The target is methylglyoxal synthase from Maridesulfovibrio salexigens.

Target sequence: MSKVKNIAVVAHDNCKKELLDFVDCNHNILSRHNLVATGTTGGLVEKMIMERVEQKADEGYEFKPVNRMKSGPLGGDQQLGAMISEGKIDVLIFFWDPMQPQPHDVDVKALLRLAVLYNIPTASNRSTAEFLISSPFFEGEFQRKETDFSSYTQRKL

Starting binder: GKRKKKKVVVRVSDVEGDLKRALEFLKRIIRRHPDGNFKVKVVMDVRNYEENRELIEEIKRLAEELQRR

Computed backbone of the complex, before any changes:
Amino acid sequence: MSKVKNIAVVAHDNCKKELLDFVDCNHNILSRHNLVATGTTGGLVEKMIMERVEQKADEGYEFKPVNRMKSGPLGGDQQLGAMISEGKIDVLIFFWDPMQPQPHDVDVKALLRLAVLYNIPTASNRSTAEFLISSPFFEGEFQRKETDFSSYTQRKL
Amino acid sequence: GKRKKKKVVVRVSDVEGDLKRALEFLKRIIRRHPDGNFKVKVVMDVRNYEENRELIEEIKRLAEELQRR
């Protein structure tokens, strides 16, 4: 059983600065895990983590690219949703902008709905992300209670 | 003494400039540690070797330089 988590980090444009600051403050923890991101967020997160790891090279250096999905407008949210439904995402950190409608708001809501459906630990703001990453369950063993779909998948028409 | 070699680990593919970023990363480490003394692991997922031959070979060369004592 692997202790390395698959952590999705996603932000709308107006929330990218806040997400990047969160990653910066928590780079020690986050650099030990597989990060998945959409659009330009992935490149920025990757650069930030590597710069911080280089500054603290007591045990060595690691260059590990973030797993980069397409941008949201180009289908990145659908790519991430597929990963969630396949059980490939352990934590979702998604800072979205409630003050500005986006052309893809339906895709955002669909992603968050999937996180609920599959019981994925999810943070949609900085405060919740801070609580989540402070938990011993963030890096430790945590058996997520799986939703039982048998009544739905076995329904008769 | 009982010194343990520090490690340099690079995991990269040949998409979206990842090879160039990995190369610059290695150059920065060499600049900071001119004497080198690292255990180096490089994993490259390359689909178009011929298109990226120069970058790939330079990454290998720098990795070898980092292992030199």

All structures and outcomes here are computed predictions, and none has been confirmed by experiment.

## Round 1: Positions 11 and 25

The binder's Arg11 changes to Trp and Phe25 to Tyr. Arg11, on the first strand, pairs its backbone with target Phe63, while Phe25, on the first helix, rests against target Glu54, Tyr61, Glu62 and Phe63.

The modelled interaction gets weaker, so the starting binder remains the parent sequence, the best design so far. The mutant has no reliable placement, which leaves the cause unresolved.

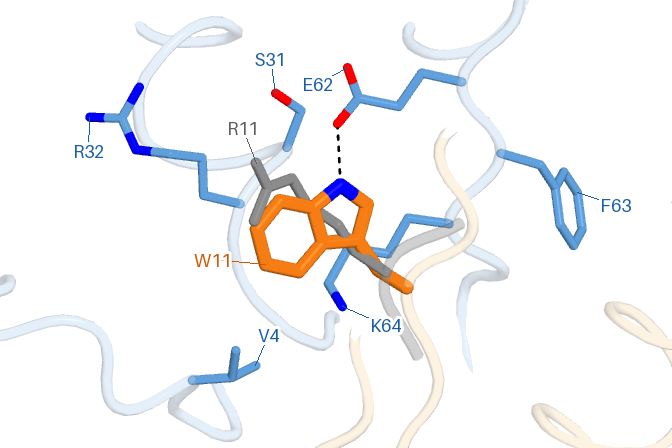
Arg11 to Trp near target Glu62, Phe63 and Lys64, with the parent overlaid on the new pose, the old side chain gray, the new one orange and target residues blue. Only one of the repeated predictions is pictured each time, with dashes for its possible hydrogen bonds; some don't hold up in repeat predictions, and the text doesn't count them.

## Round 2: Positions 9 and 18

The mutations are Val9 to Ile and Asp18 to Met. Val9 forms backbone hydrogen bonds with target Tyr61 and Phe63 and touches Glu62. On the helix, Asp18 meets target Pro65 and lies near the similarly charged Glu46.

The pair is expected to help, and both join the parent sequence. Ile9 keeps the strand contacts, Met18 lies against target Pro65 and Asn67, and binder Arg21 gains a hydrogen bond to the backbone of target Val66, although some packing on target Phe63 is lost. Relief of charge repulsion is a plausible reason, but neither mutation is tested alone.

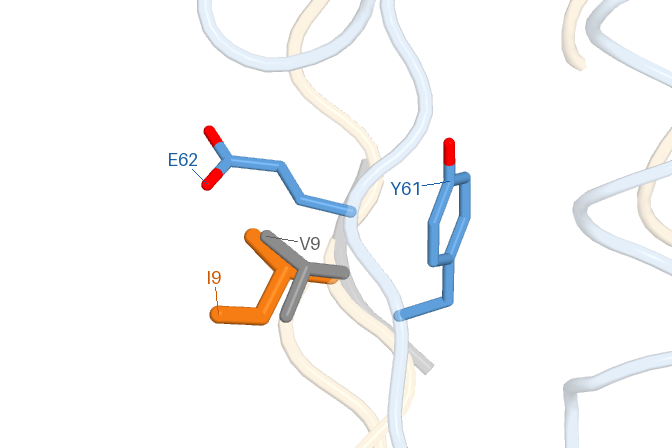
Val9 to Ile beside target Tyr61 and Glu62, with the parent overlaid on the new pose.

## Round 3: Positions 2, 11, 21 and 45

This round combines Lys2 to His, Arg11 to Tyr, Arg21 to Gln and Asp45 to Asn. The binder's loop residues Lys2 and Asp45 make no lasting target contact. Arg11 now forms a salt bridge with target Glu62 and touches Lys64. Arg21 forms one with target Glu46 but also sits against the positive Arg68.

The modelled interaction gets much weaker, and all four are discarded. No dependable pose emerges to show which is responsible.

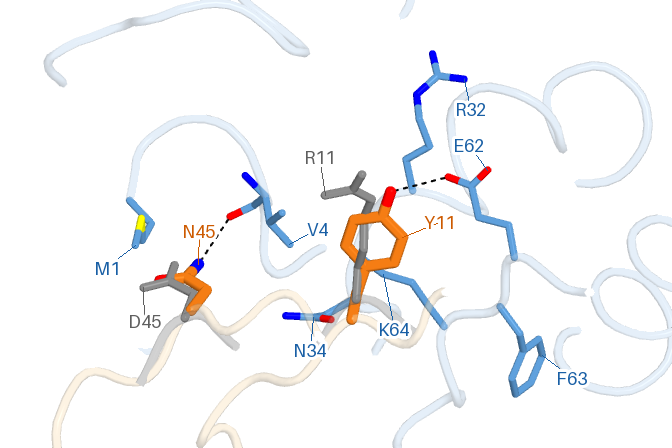
Arg11 to Tyr and Asp45 to Asn, with the parent overlaid on the new pose and target residues including Glu62, Phe63 and Lys64.

## Round 4: Positions 11 and 21

Arg11 to Tyr and Arg21 to Gln are now tried without the loop mutations, replacing the salt bridge partners of target Glu62 and Glu46.

The modelled interaction becomes much stronger, and both are carried forward. Tyr11 retains the backbone pairing, hydrogen-bonds to target Glu62 and lies along Glu62 and Lys64. Gln21 keeps the bond to the backbone of target Val66 and settles among Glu46, Met50, Phe63 and Pro65. Binder Glu24 and Phe25 gain contact with target Met50 and Glu54, respectively.

A neutral amide may suit position 21 because it hydrogen-bonds without repelling target Arg68, though its contribution cannot be separated from that of Tyr11. The comparison also traces the previous round's loss to one or both loop mutations in that setting.

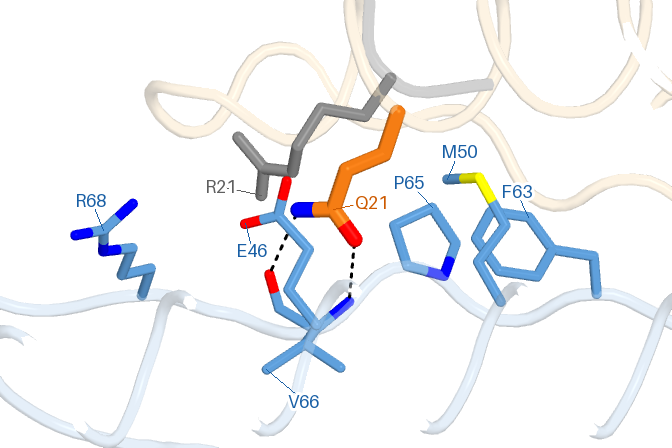
Arg21 to Gln among target Glu46, Met50, Phe63, Pro65, Val66 and Arg68.

## Round 5: Positions 31 and 32

On the binder's first helix, Arg31 changes to Lys and Arg32 to Tyr. Arg31 has no regular partner, whereas Arg32 forms a salt bridge with target Glu54.

These mutations are expected to hurt considerably, and the parent sequence stands. The mutant's position is uncertain. Tyrosine cannot supply the charge that paired with target Glu54, which may matter, but Lys31 could also contribute.

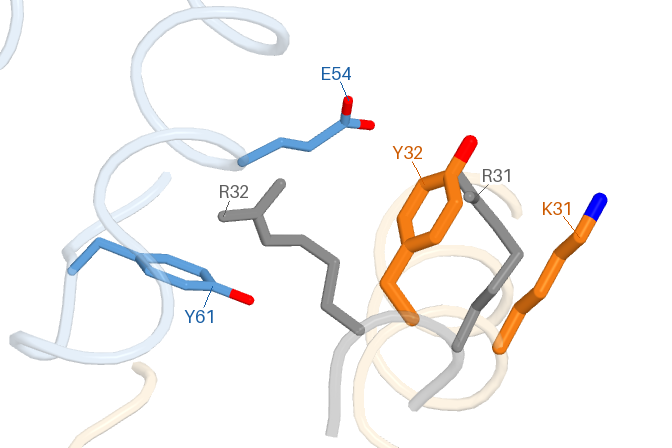
Arg32 to Tyr and Arg31 to Lys, with target Glu54 and Tyr61.

## Round 6: Positions 10, 18, 21 and 29

The mutations are Val10 to Met, Met18 to Leu, Gln21 to His and Ile29 to Leu. Val10 only grazes target Phe63, Met18 spans target Pro65 through Asn67, Gln21 bonds to the backbone of target Val66, and Ile29 leans on target Tyr61.

A far weaker modelled interaction results, and none is kept. The binder shifts: Met10 meets target Phe63 and Pro65, Leu18 loses target Val66, His21 bonds to the backbone of target Arg68, and Leu29 moves to target Met50. Binder Lys7 switches its backbone pairing from target Tyr61 to Ala57. The altered strand pairing may explain the loss, but cannot be assigned to one mutation.

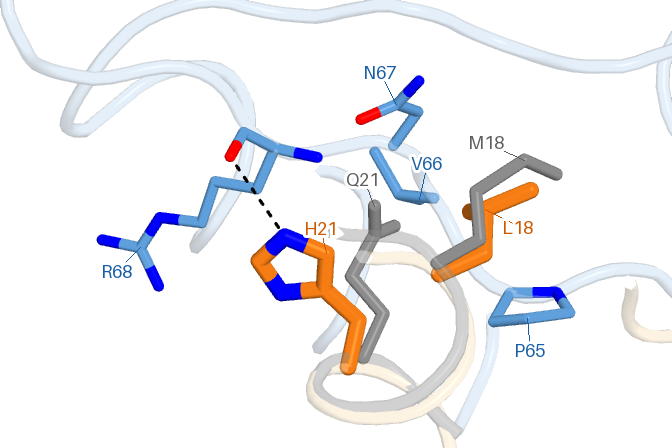
Gln21 to His and Met18 to Leu beside target Pro65 through Arg68, with the parent overlaid on the new pose.

## Round 7: Position 17

Gly17 to His adds a side chain at a position on the first helix that has no persistent target contact.

It is expected to help slightly and enters the parent sequence. His17 rests against target Asn67 and Arg68 and hydrogen-bonds to the latter's backbone. The ring probably extends the interface along a loop that glycine could not reach.

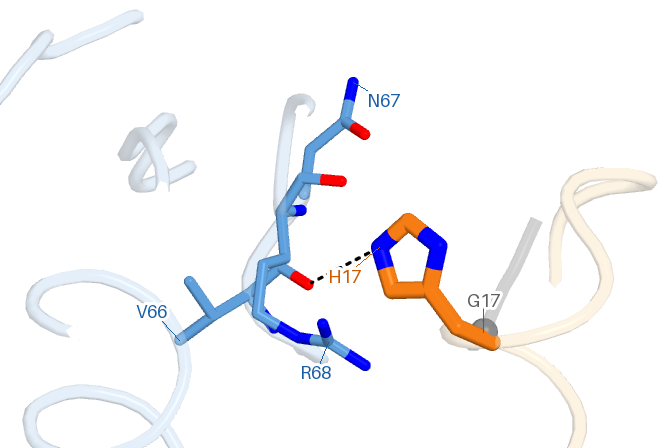
Gly17 to His beside target Val66, Asn67 and Arg68.

## Round 8: Position 13

Ser13 to Glu alters a binder loop residue with no consistent partner on the target.

The modelled interaction weakens sharply, so serine stays. Without a trustworthy pose, contacts offer no explanation, though the loop may tolerate added size or negative charge poorly.

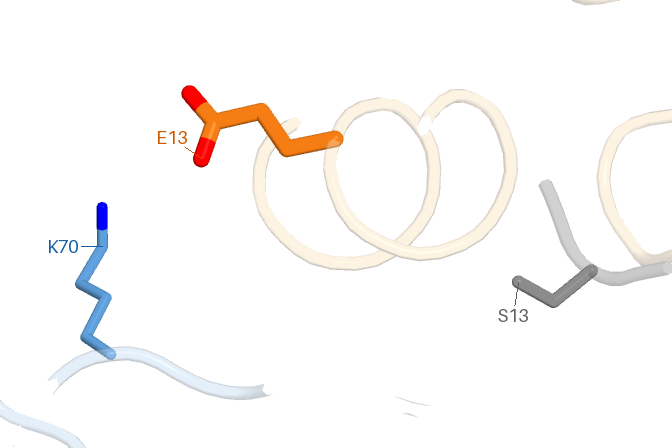
Ser13 to Glu with target Lys70, the parent overlaid on the new pose.

## Round 9: Positions 13 and 29

Ser13 to Glu is paired with Ile29 to Leu. In the parent sequence, Ser13 makes no stable contact and Ile29 touches target Tyr61.

The combination is expected to hurt greatly and is dropped. In a displaced pose, Glu13 brushes target Asn34, Leu29 meets target Met50 and Val53, and binder Tyr11 loses target Lys64. Since Glu13 alone causes a large loss, leucine need not be at fault.

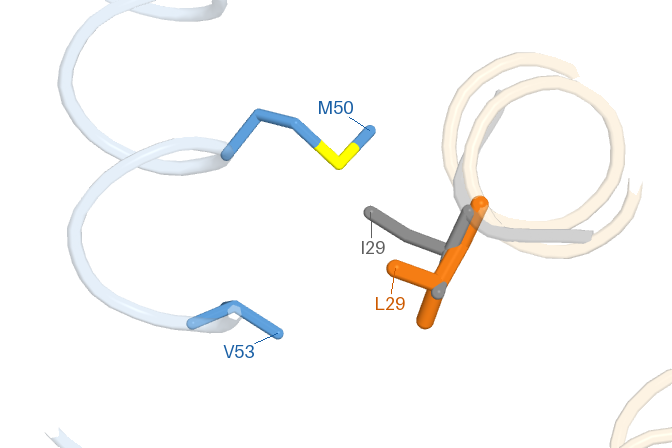
Ile29 to Leu near target Met50 and Val53, with the parent overlaid on the new pose.

## Round 10: Positions 17 and 18

His17 to Gly and Met18 to Phe change neighbors that together cover the target loop from Pro65 through Arg68.

The modelled interaction gets far weaker, and both are rejected. The binder cannot be placed with confidence. Restoring glycine only undoes the slight gain of round 7, so Phe18 probably accounts for most of the loss. A rigid ring may fit this loop less readily than flexible methionine.

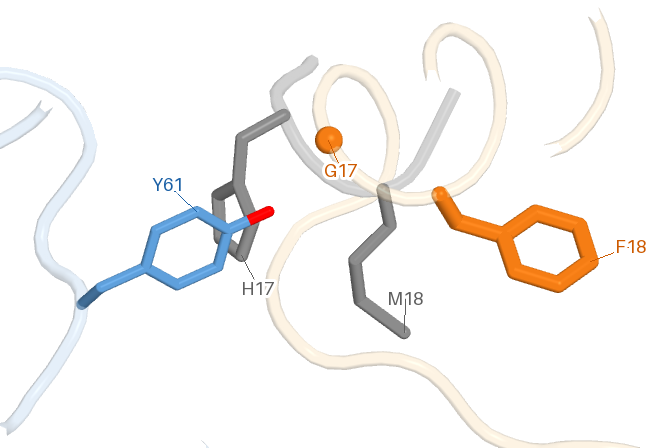
His17 to Gly and Met18 to Phe with target Tyr61, the parent overlaid on the new pose.

## Round 11: Position 51

Glu51 to Lys reverses a charge on the binder's second helix, where the residue has no sustained target contact.

This is expected to hurt, and glutamate is retained. Lys51 finds no partner either. Binder Tyr11 loses its hydrogen bond to target Lys64 and binder Ile29 gains contact with target Glu54, but these indirect changes do not clearly explain the result.

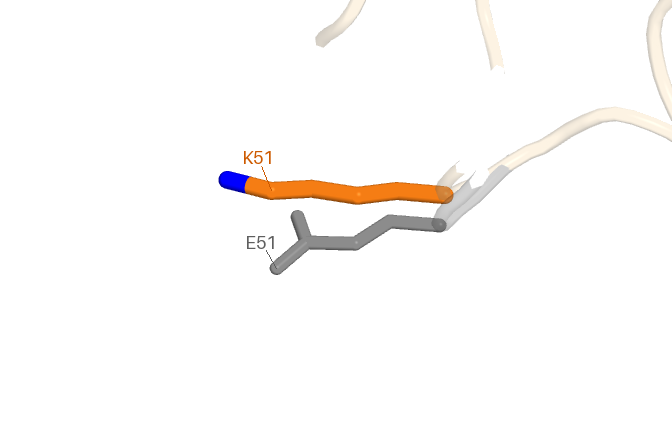
Binder Glu51 to Lys, with no target residue near enough to draw.

## Round 12: Positions 8 and 28

The mutations are Val8 to Ala and Arg28 to Tyr. From the strand, Val8 presses against target Tyr61. From the helix, Arg28 lies along target Met50 and forms a salt bridge with Glu54.

The parent sequence stays, because the modelled interaction gets much weaker. Ala8 scarcely reaches target Tyr61, and Tyr28 touches target Glu54 without pairing charges. Target Met50 loses contact with binder positions 21, 24 and 28. Reduced packing and the missing salt bridge may both contribute.

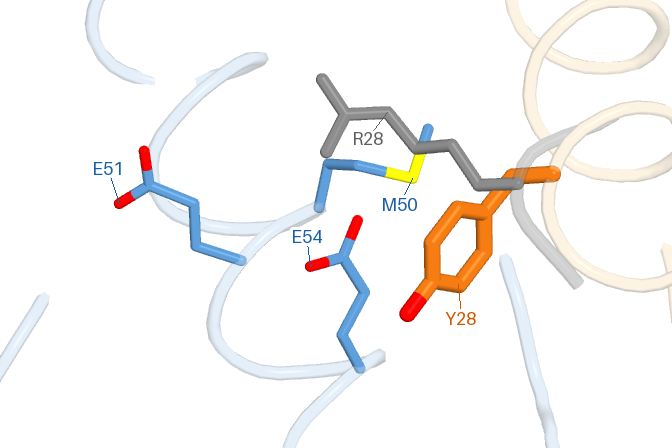
Arg28 to Tyr beside target Met50, Glu51 and Glu54.

## Round 13: Positions 20, 29, 42 and 45

This round brings Lys20 to Arg and Ile29 to Leu on the first helix, Val42 to Leu on the second strand, and Asp45 to Asn in a loop. Only Ile29 regularly touches the target, at Tyr61.

The modelled interaction gets stronger, and all four are adopted. Leu29 stays on target Tyr61 and the others remain outside the interface, so contacts do not explain the gain. Leu29 and Asn45, previously seen only in losing combinations, are evidently acceptable in this one.

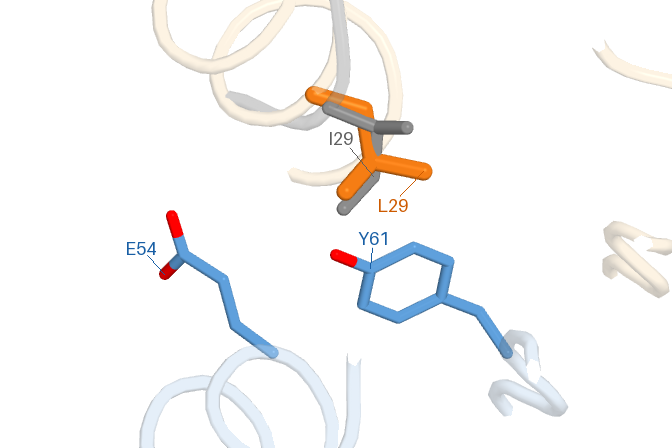
Ile29 to Leu beside target Glu54 and Tyr61.

## Round 14: Position 29

Leu29 to Val shortens a helix side chain that rests on target Tyr61.

The mutation is expected to hurt a little, so leucine remains. Val29 still touches target Tyr61. Binder Arg32 moves its packing from target Glu54 to Gln55, and binder His17 gains a hydrogen bond to the backbone of target Val66. Valine's shorter reach or lower helix propensity may account for the small loss.

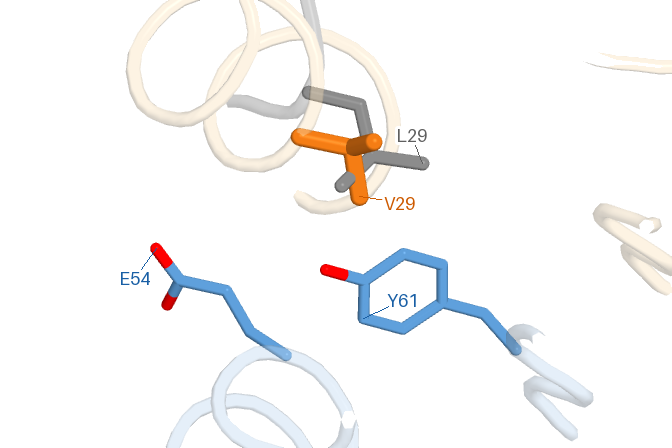
Leu29 to Val beside target Glu54 and Tyr61.

## What the predictions favor

The best design is the parent sequence from round 13, which has a confidently predicted interface and a far stronger modelled interaction than the starting binder.

Final binder: GKRKKKKVIVYVSDVEHMLRQALEFLKRLIRRHPDGNFKVKLVMNVRNYEENRELIEEIKRLAEELQRR

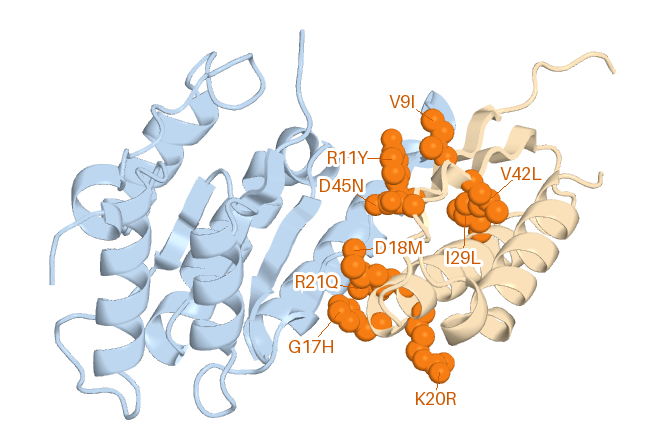
The final complex, with the target pale blue, the binder pale orange and side chains that differ from the start as orange spheres.

The predictions favor a binder strand whose backbone, at positions 7, 9 and 11, pairs with target Tyr61 and Phe63, with Tyr11 also reaching target Glu62 and Lys64. Hydrophobic binder residues Val8, Phe25, Leu29 and Phe38 gather around target Tyr61, and binder His33 hydrogen-bonds to it.

On the binder's helix, the preferred set is a polar ring at 17, flexible methionine at 18 and neutral glutamine at 21, which together follow the target loop from Pro65 through Arg68. Arginines at binder positions 28 and 32 complement target Glu54.

The clearest things to avoid in the binder are glutamate at 13, phenylalanine at 18 and lysine at 51. Shrinking Val8 and replacing Arg28 or Arg32 with tyrosine also look unfavorable, though that evidence comes only from combined mutations.